Scientist: A tryptophan sits in a loop of the target, between a glutamate and a glycine, and a nanobody is modelled against that loop. The target is a type II secretion system protein GspG C-terminal domain-containing protein from Planctomycetia.

Its sequence is: MLLLLAVSPGCNKYDYVLAQTNNLRAISLACQLYHSSYGTYPEELIEPELAPFLGGDFTLLVDEWGNSVNYQVTEKGFVLSSPGPDGESGTDDDIHMTHPEPDQ

The starting nanobody is: QVQLVESGGGLVRPGGSLRLSCAASGSISVIMRFGWYRQAPGKQRELVARITAKGRTDYADSVKGRFTISRDNAKNAVYLQMNSLKPEDTAVYYCNARVLGREDTDYWGQGTQVTVSS

The two are predicted to dock like this:
Amino acid sequence: MLLLLAVSPGCNKYDYVLAQTNNLRAISLACQLYHSSYGTYPEELIEPELAPFLGGDFTLLVDEWGNSVNYQVTEKGFVLSSPGPDGESGTDDDIHMTHPEPDQ
Amino acid sequence: QVQLVESGGGLVRPGGSLRLSCAASGSISVIMRFGWYRQAPGKQRELVARITAKGRTDYADSVKGRFTISRDNAKNAVYLQMNSLKPEDTAVYYCNARVLGREDTDYWGQGTQVTVSS
């Protein structure tokens, strides 16, 4: 985990939120690649078959504040979320990502 | 199923330095974060320093600039370098690790005594 994060400024709260948003994008892409390979989304993020798409281990599943990323399979895809700085889901500092994004 | 073993505590004079170590062993997927906590006699346990799997750190105000937390992921180990020690730093220091799983779990070491005295 050296090169992607070494360039991050790392000094502001906004930098951590952007970094975690990018981490969720990487996890989302891993789940989509898993789907392309296996025909389904993973049932949970801690599956050995997902690790190759995550970069070889499960470190990406830990958010910038040291908490685990939440994951739920839906009828059409999945939802990812990060609890944020306070470490509690369902608070104002949660970061969410839904795939596919809702239609308008 | 994870054990944490602290070492490096002891008696030191004010202004001195100590380095605490904590090694984790057992069935470990990813250590999401390590923390050092301390408890002085008659006081509640308090967070001293924390380091995440990605290397981000937080410190109690009372130790900023004097203490440095670091981790060695290959060894599943965390360290606390304590410089410019003061009598107020006297406490039992505890290692904490939160480990990723189906349910994330906190583990605690048994503690190591640090005494700063003339």
């Amino acid at each position: 985990m050296l090169l992607l994060l070494a360039v991050s400024p790392g000094c502001n709260k906004y930098d951590y939120v952007l970094a975690q948003t990018n981490n969720l994008r990487a996890i989302s892409l891993a789940c989509q690649l898993y789907h392309s390979s296996y025909g389904t989304y993973p049932e949970e993020l801690i599956e050995p078959e997902l690790a190759p798409f995550l970069g070889g281990d499960f470190t990406l599943l830990v958010d910038e504040w040291g908490n685990s990323v939440n994951y739920q399979v839906t009828e059409k895809g999945f939802v990812l979320s990060s609890p944020g700085p306070d470490g509690e889901s369902g608070t104002d500092d949660d970061i969410h990502m839904t795939h596919p994004e809702p239609d308008q | 199923q994870v054990q944490l073993v602290e070492s490096g505590g002891g008696l030191v004079r004010p202004g001195g330095s100590l380095r605490l170590s904590c090694a984790a062993s057992g069935s470990i997927s990813v250590i999401m974060r390590f923390g050092w906590y301390r408890q002085a006699p008659g006081k509640q346990r308090e967070l001293v320093a924390r380091i995440t799997a990605k290397g981000r750190t937080d410190y109690a105000d009372s130790v900023k600039g004097r203490f440095t937390i670091s981790r060695d992921n290959a060894k599943n180990a965390v360290y606390l370098q304590m410089n410019s020690l003061k009598p107020e730093d006297t406490a039992v220091y505890y290692c904490n690790a939160r480990v990723l799983g189906r349910e994330d779990t906190d583990y605690w070491g048994q503690g190591t005594q640090v005494t700063v005295s003339s």

How do they meet?

Colleague: Every structure and binding outcome here comes from computational prediction, with nothing measured. Numbering runs sequentially along each chain, not by an antibody scheme. In the binder's CDR1, V30 rests on target F58, M32 lies across target V62, G66, N67 and S68, and R33 hydrogen-bonds to target G66 and N67. In CDR2, T52 meets the target tryptophan, W65, while K54 reaches target V62 and E64, and R56 touches target Y16. In CDR3, L100 sits against target I46, L61 and S68, and D104 hydrogen-bonds to that serine. Each candidate is built on the reference, the best design so far, and compared with it.

Scientist: Is R33L expected to enhance affinity or reduce it?

Colleague: It is expected to do neither, so the starting design remains the reference. Arginine hydrogen-bonds to target N67 and the G66 backbone, whereas leucine only grazes G66. Those bonds appear to be dispensable.

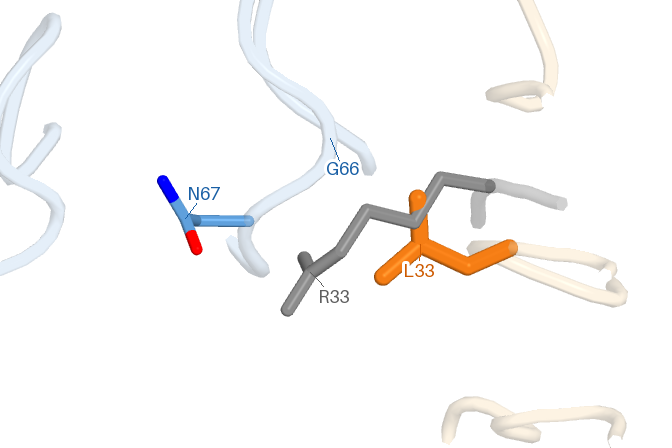
R33L is shown with the old side chain in gray, the new one in orange, and target G66 and N67 in blue. Throughout, dashed lines are the polar contacts of just the one model drawn; only those that persist from model to model count as bonds in the text.

Scientist: What would you expect M32F to do to binding strength, if anything?

Colleague: Probably weaken it greatly. Methionine spreads over target V62, G66, N67 and S68, but with phenylalanine the binder cannot be placed reliably. A rigid ring may not fit where a flexible chain does.

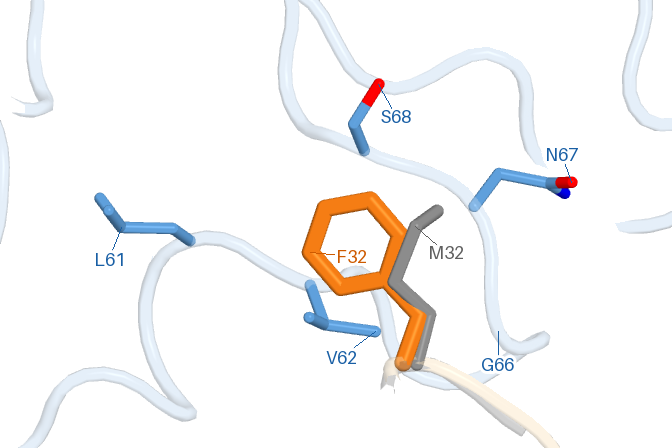
M32F is shown with target L61, V62, G66, N67 and S68.

Scientist: Assess whether K54F damages binding.

Colleague: It doesn't; predicted binding is stable, and the reference stands. Lysine hydrogen-bonds to the backbone of target V62 and leans on E64. Phenylalanine gives up the bond but lies against target T59, D63 and E64, so broader packing may offset the loss.

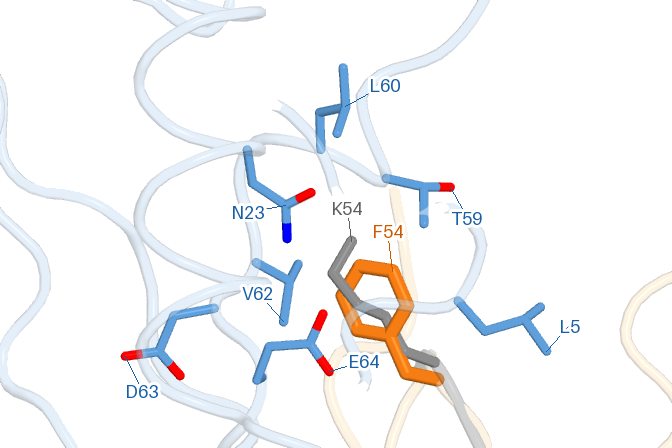
K54F appears among target residues including T59, V62, D63 and E64.

Scientist: Should M32E raise affinity or lower it?

Colleague: It is expected to lower it. Glutamate still touches target V62 and S68 and hydrogen-bonds to the serine, but loses methionine's contact with G66 and N67. Binder E103 also replaces D104 as a partner of target S68. The new bonds may not repay the cost of partly burying a charge.

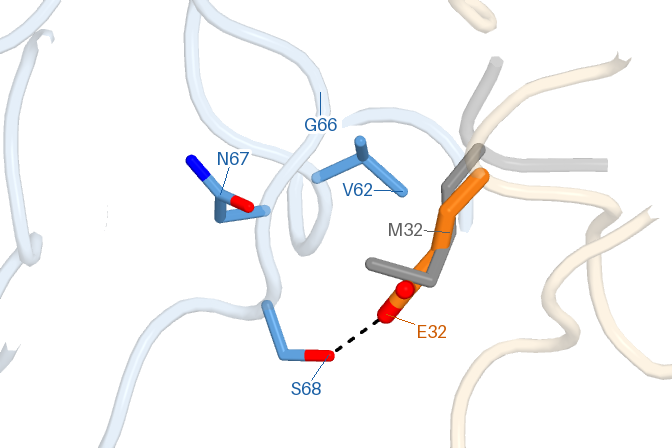
M32E is shown beside target V62, G66, N67 and S68.

Scientist: What would S29F+T105V do to binding?

Colleague: Probably weaken it severely. Neither original residue contacts the target steadily, and the mutant has no dependable bound arrangement. The contacts don't explain the loss or show which mutation causes it.

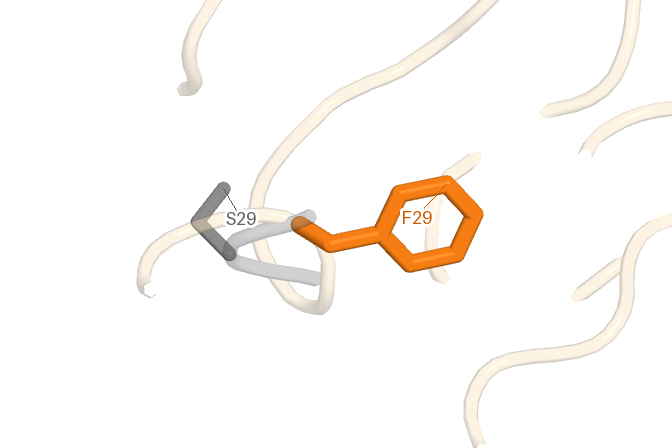
S29F is shown with no target residue near enough to draw.

Scientist: Does K54R damage binding?

Colleague: It doesn't; predicted binding improves, and this candidate becomes the reference. Arginine keeps lysine's hydrogen bond to the target V62 backbone and its packing against E64, and adds a salt bridge to that glutamate. Its longer reach and broad charged tip plausibly let it serve backbone and carboxylate together.

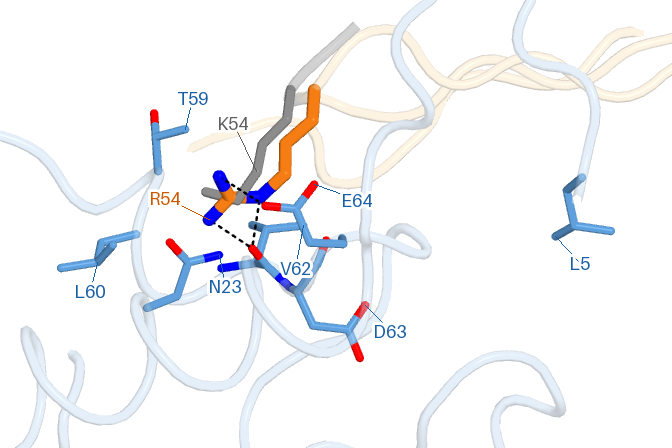
K54R appears among target residues including T59, V62, D63 and E64.

Scientist: Is G101Y expected to be affinity-enhancing or affinity-reducing?

Colleague: Expected to be reducing. Glycine only brushes target I46, while tyrosine presses on I46 and S68 and hydrogen-bonds to the target V69 backbone. However, binder R102 loses its salt bridge to target E44, and binder D104 its bond to target S68. Accommodating the ring seems to disturb the rest of CDR3.

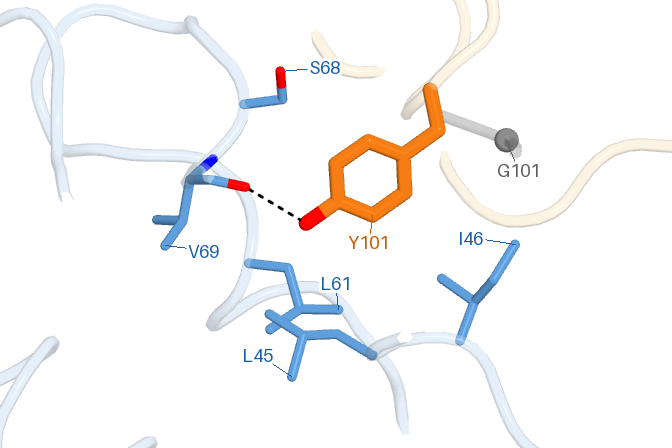
G101Y is shown with target L45, I46, L61, S68 and V69.

Scientist: What effect, if any, would you expect from S29I+A53V?

Colleague: Probably stronger binding, and both mutations enter the reference. The serine and alanine hardly reach target F58 and V62, respectively. Now I29 rests on target I46 and F58, and V53 on target T59 and V62. Target T59 also gains contact with binder V30 and a backbone hydrogen bond from binder R54. Larger aliphatic groups likely fill space over this mostly nonpolar surface, though neither mutation can be credited alone.

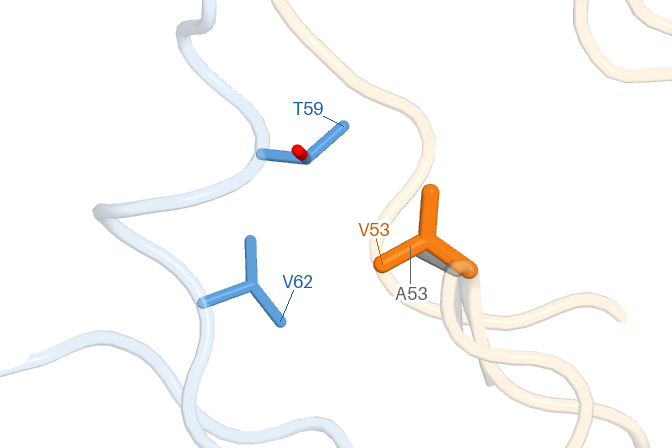
A53V is shown beside target T59 and V62.

Scientist: Assess whether R54T harms binding.

Colleague: It does; predicted binding suffers. Arginine bonds to the backbone of target T59 and V62 and pairs with E64, but threonine keeps only a faint touch on E64. It is presumably too short to span the gap.

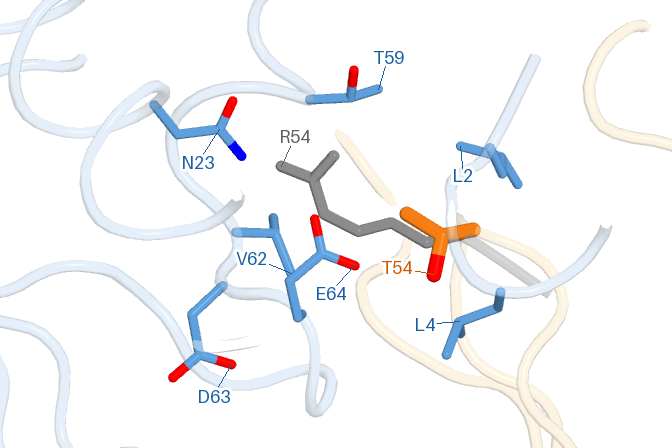
R54T appears among target residues including T59, V62, D63 and E64.

Scientist: Would R56Y+L100V enhance affinity or reduce it?

Colleague: The prediction is a reduction. Binder R56 lies against target Y16 and W65, where tyrosine finds no lasting contact. Binder L100 nestles against target I46 and L61, whereas the shorter valine merely skims I46, V62 and S68. Binder R33 also loses its bond to target N67. Packing thins at both mutated sites, so either could be responsible.

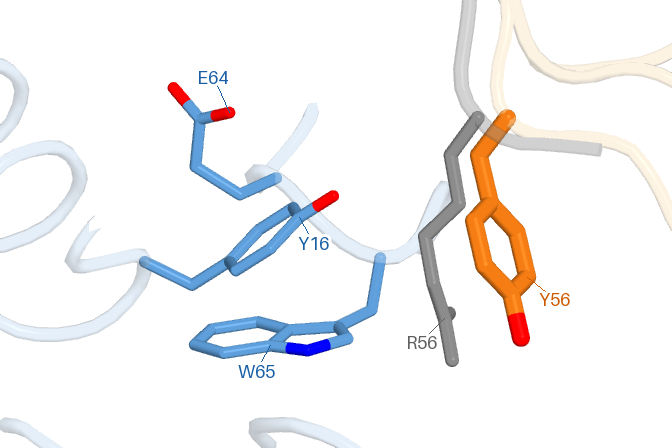
R56Y is shown with target Y16, E64 and W65.

Scientist: How would you expect G101V to affect binding strength?

Colleague: It would probably weaken it sharply. Valine, like glycine, scarcely meets target I46. Binder V30 leaves target T59 and binder R56 gains a hydrogen bond to target Y16, which hardly explains so large a drop. Since tyrosine also fares poorly here, CDR3 may need a backbone shape that glycine adopts most easily.

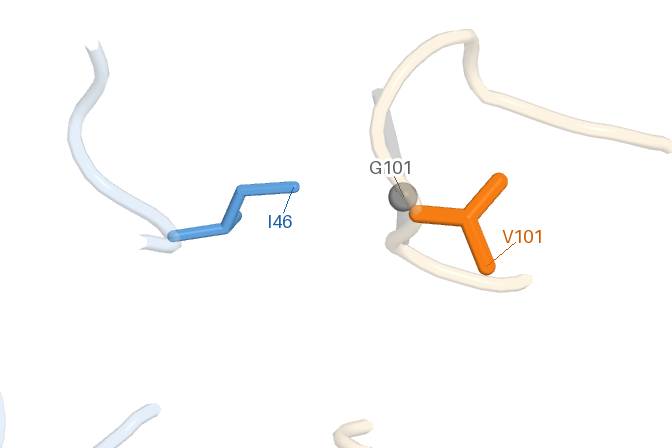
G101V is shown beside target I46.

Scientist: Is M32W damaging to binding?

Colleague: It is; predicted binding suffers badly. Methionine's fit against target V62, N67 and S68 gives way to a complex too uncertain to interpret. As with phenylalanine, the likely difficulty is a bulky ring in a confined space.

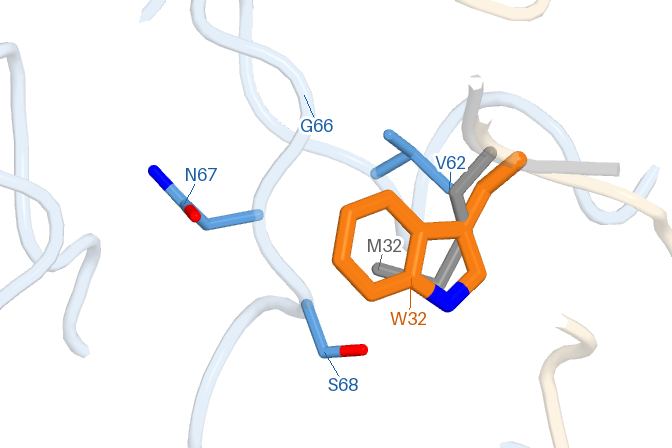
M32W is shown with target V62, G66, N67 and S68.

Scientist: Is R56M expected to increase affinity or decrease it?

Colleague: Neither is expected, and the reference keeps arginine. Methionine covers target Y16 and W65 just as arginine does. This suggests that the aromatic pair is served by a long, flexible chain, with or without a charge.

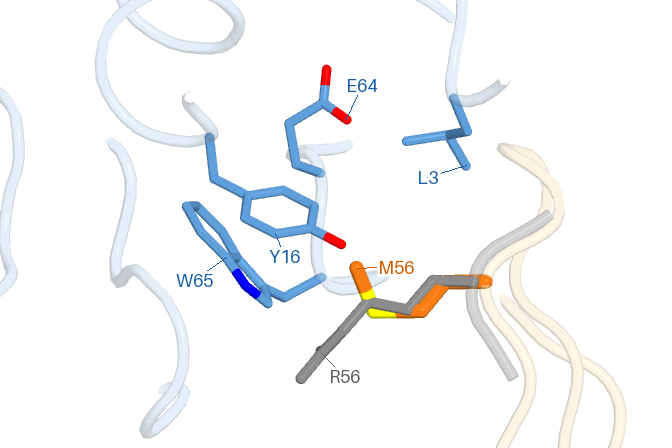
R56M appears with target L3, Y16, E64 and W65.

Scientist: What would you expect R54N+L100F to do to binding?

Colleague: Probably weaken it a great deal. Asparagine hydrogen-bonds to the backbone of target D63, but gives up arginine's hold on T59, V62 and E64. Phenylalanine keeps leucine's contacts with target I46 and L61 and adds S68. Meanwhile binder V30 leaves target F58 and T59, and binder R33 loses its bond to target N67. CDR1 may be displaced, but the mutations' shares cannot be separated.

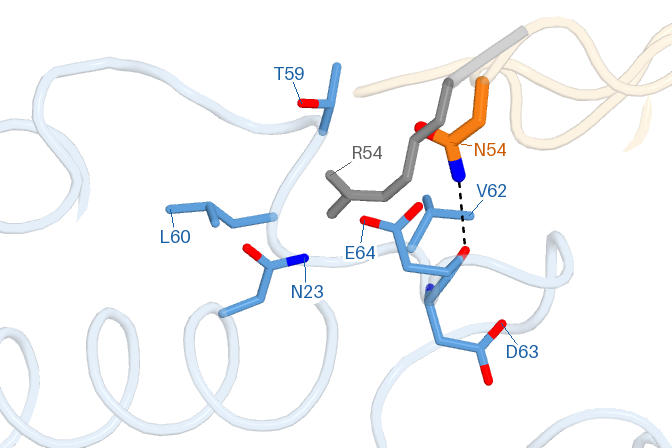
R54N appears among target residues including T59, V62, D63 and E64.

Scientist: Assess whether R54Y impairs binding.

Colleague: It doesn't; modelled binding holds steady, and arginine stays in the reference. Tyrosine loses the salt bridge to target E64 but preserves the backbone bonds to T59 and V62, and lies along both of those residues, D63 and E64. Charge seems optional if a long side chain supplies hydrogen bonding and enough packing.

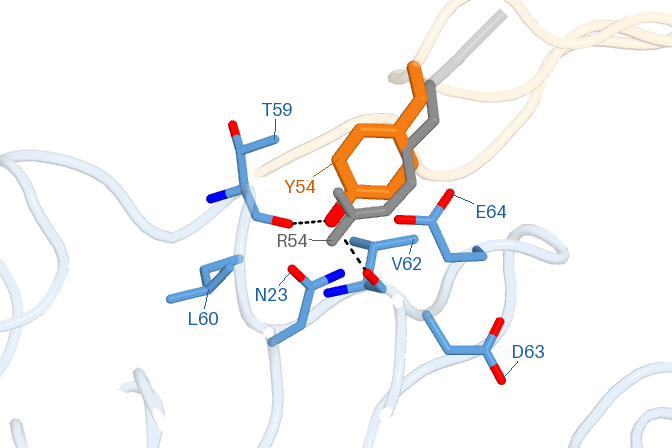
R54Y is shown with target residues including T59, V62, D63 and E64.

Scientist: Should L100N enhance affinity or reduce it?

Colleague: It is expected to reduce it. Asparagine trades leucine's packing against target I46 and L61 for a hydrogen bond to S68, and binder V30 shifts from target T59 to V62. A polar amide is apparently a poor cover for that hydrophobic patch.

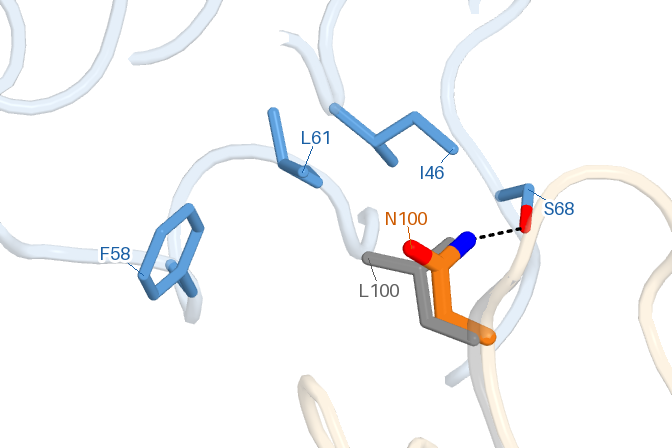
L100N is shown with target I46, F58, L61 and S68.

Scientist: What, if anything, would R33Y do to binding strength?

Colleague: Probably strengthen it, so tyrosine joins the reference. The contacts don't account for this. Arginine's hydrogen bonds to target N67 and the G66 backbone disappear, tyrosine only grazes G66, and binder V30 loses touch with target T59. The ring might support the binder's own loops, but that is conjecture.

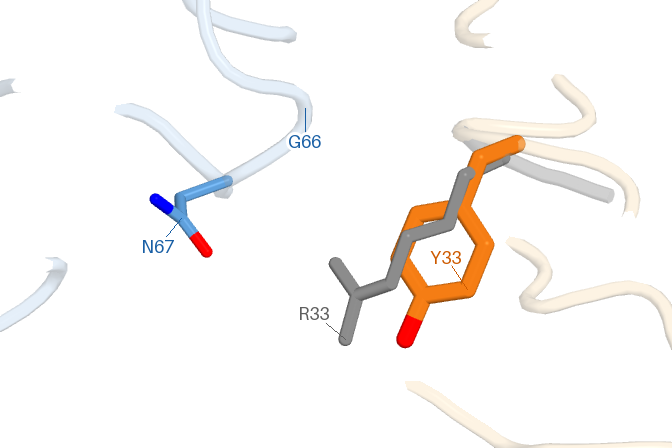
R33Y is shown beside target G66 and N67.

Scientist: Does V30A+R50G hurt binding?

Colleague: It does; predicted binding falls steeply. Alanine still touches target F58, as valine does, but glycine cannot replace the hydrogen bond from binder R50 to the target W65 backbone. Binder T52 comes off target G66, and binder R56 moves from target W65 to Y16. This loosening of CDR2 points toward R50G, although no candidate isolates it.

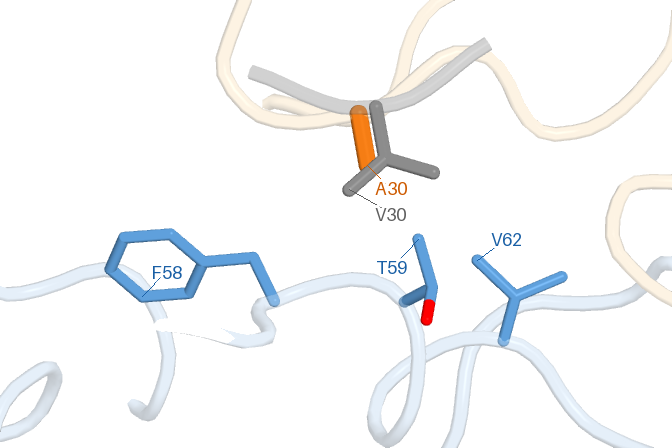
V30A is shown with target F58, T59 and V62.

Scientist: Is Y33L expected to raise affinity or lower it?

Colleague: Expected to lower it, so tyrosine stays. Leucine sits more fully against target G66 than tyrosine does, so contact again fails to explain the result. It does agree with leucine roughly matching arginine here, and tyrosine surpassing arginine.

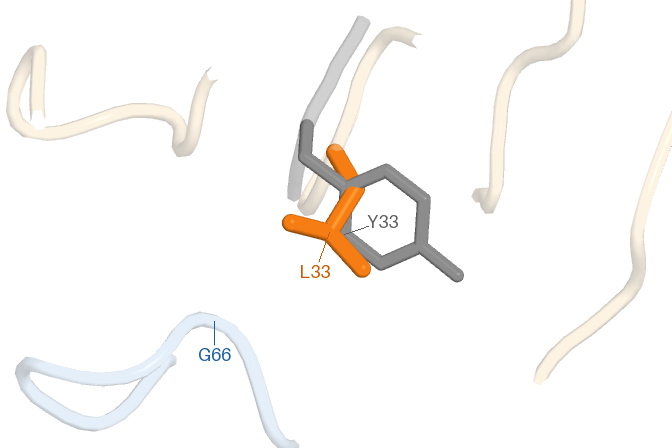
Y33L is shown beside target G66.

Scientist: Which design comes out best overall?

Colleague: The one carrying S29I+R33Y+A53V+K54R. It is predicted to bind far better than the starting nanobody, with a confidently modelled interface.

Its sequence is: QVQLVESGGGLVRPGGSLRLSCAASGSIIVIMYFGWYRQAPGKQRELVARITVRGRTDYADSVKGRFTISRDNAKNAVYLQMNSLKPEDTAVYYCNARVLGREDTDYWGQGTQVTVSS

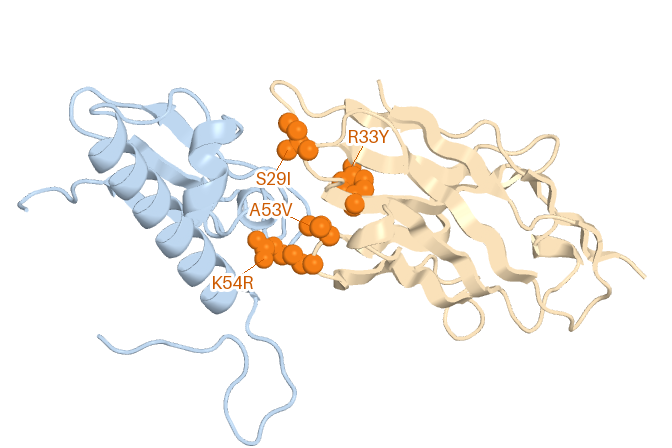
The whole final complex is shown with the target in pale blue, the binder in pale orange, and side chains that differ from the start as orange spheres.

Scientist: What does this target want from a binder?

Colleague: The predictions favor aliphatic side chains over the surface formed by target I46, F58, T59, L61 and V62. Binder I29, V30, V53 and L100 provide them, with I29 and V53 supported only as a pair. Binder position 32 does best with slender, flexible methionine against target V62, N67 and S68.

Around the tryptophan, they favor long side chains from CDR2. At binder position 54, arginine or tyrosine can bond to the backbone of target T59 and V62 while lying against E64. Position 56 accepts arginine or methionine against target W65, and binder R50, which bonds to the W65 backbone, looks worth keeping. Tyrosine is preferred at binder position 33, for reasons the contacts leave open. In CDR3, glycine is favored at 101, with R102 paired to target E44 and D104 bonded to target S68.

They disfavor aromatic rings or glutamate at binder position 32, short side chains at 54, a polar amide at 100 and added bulk at 101. A new contact is no guarantee of better predicted binding, particularly when neighboring residues lose theirs.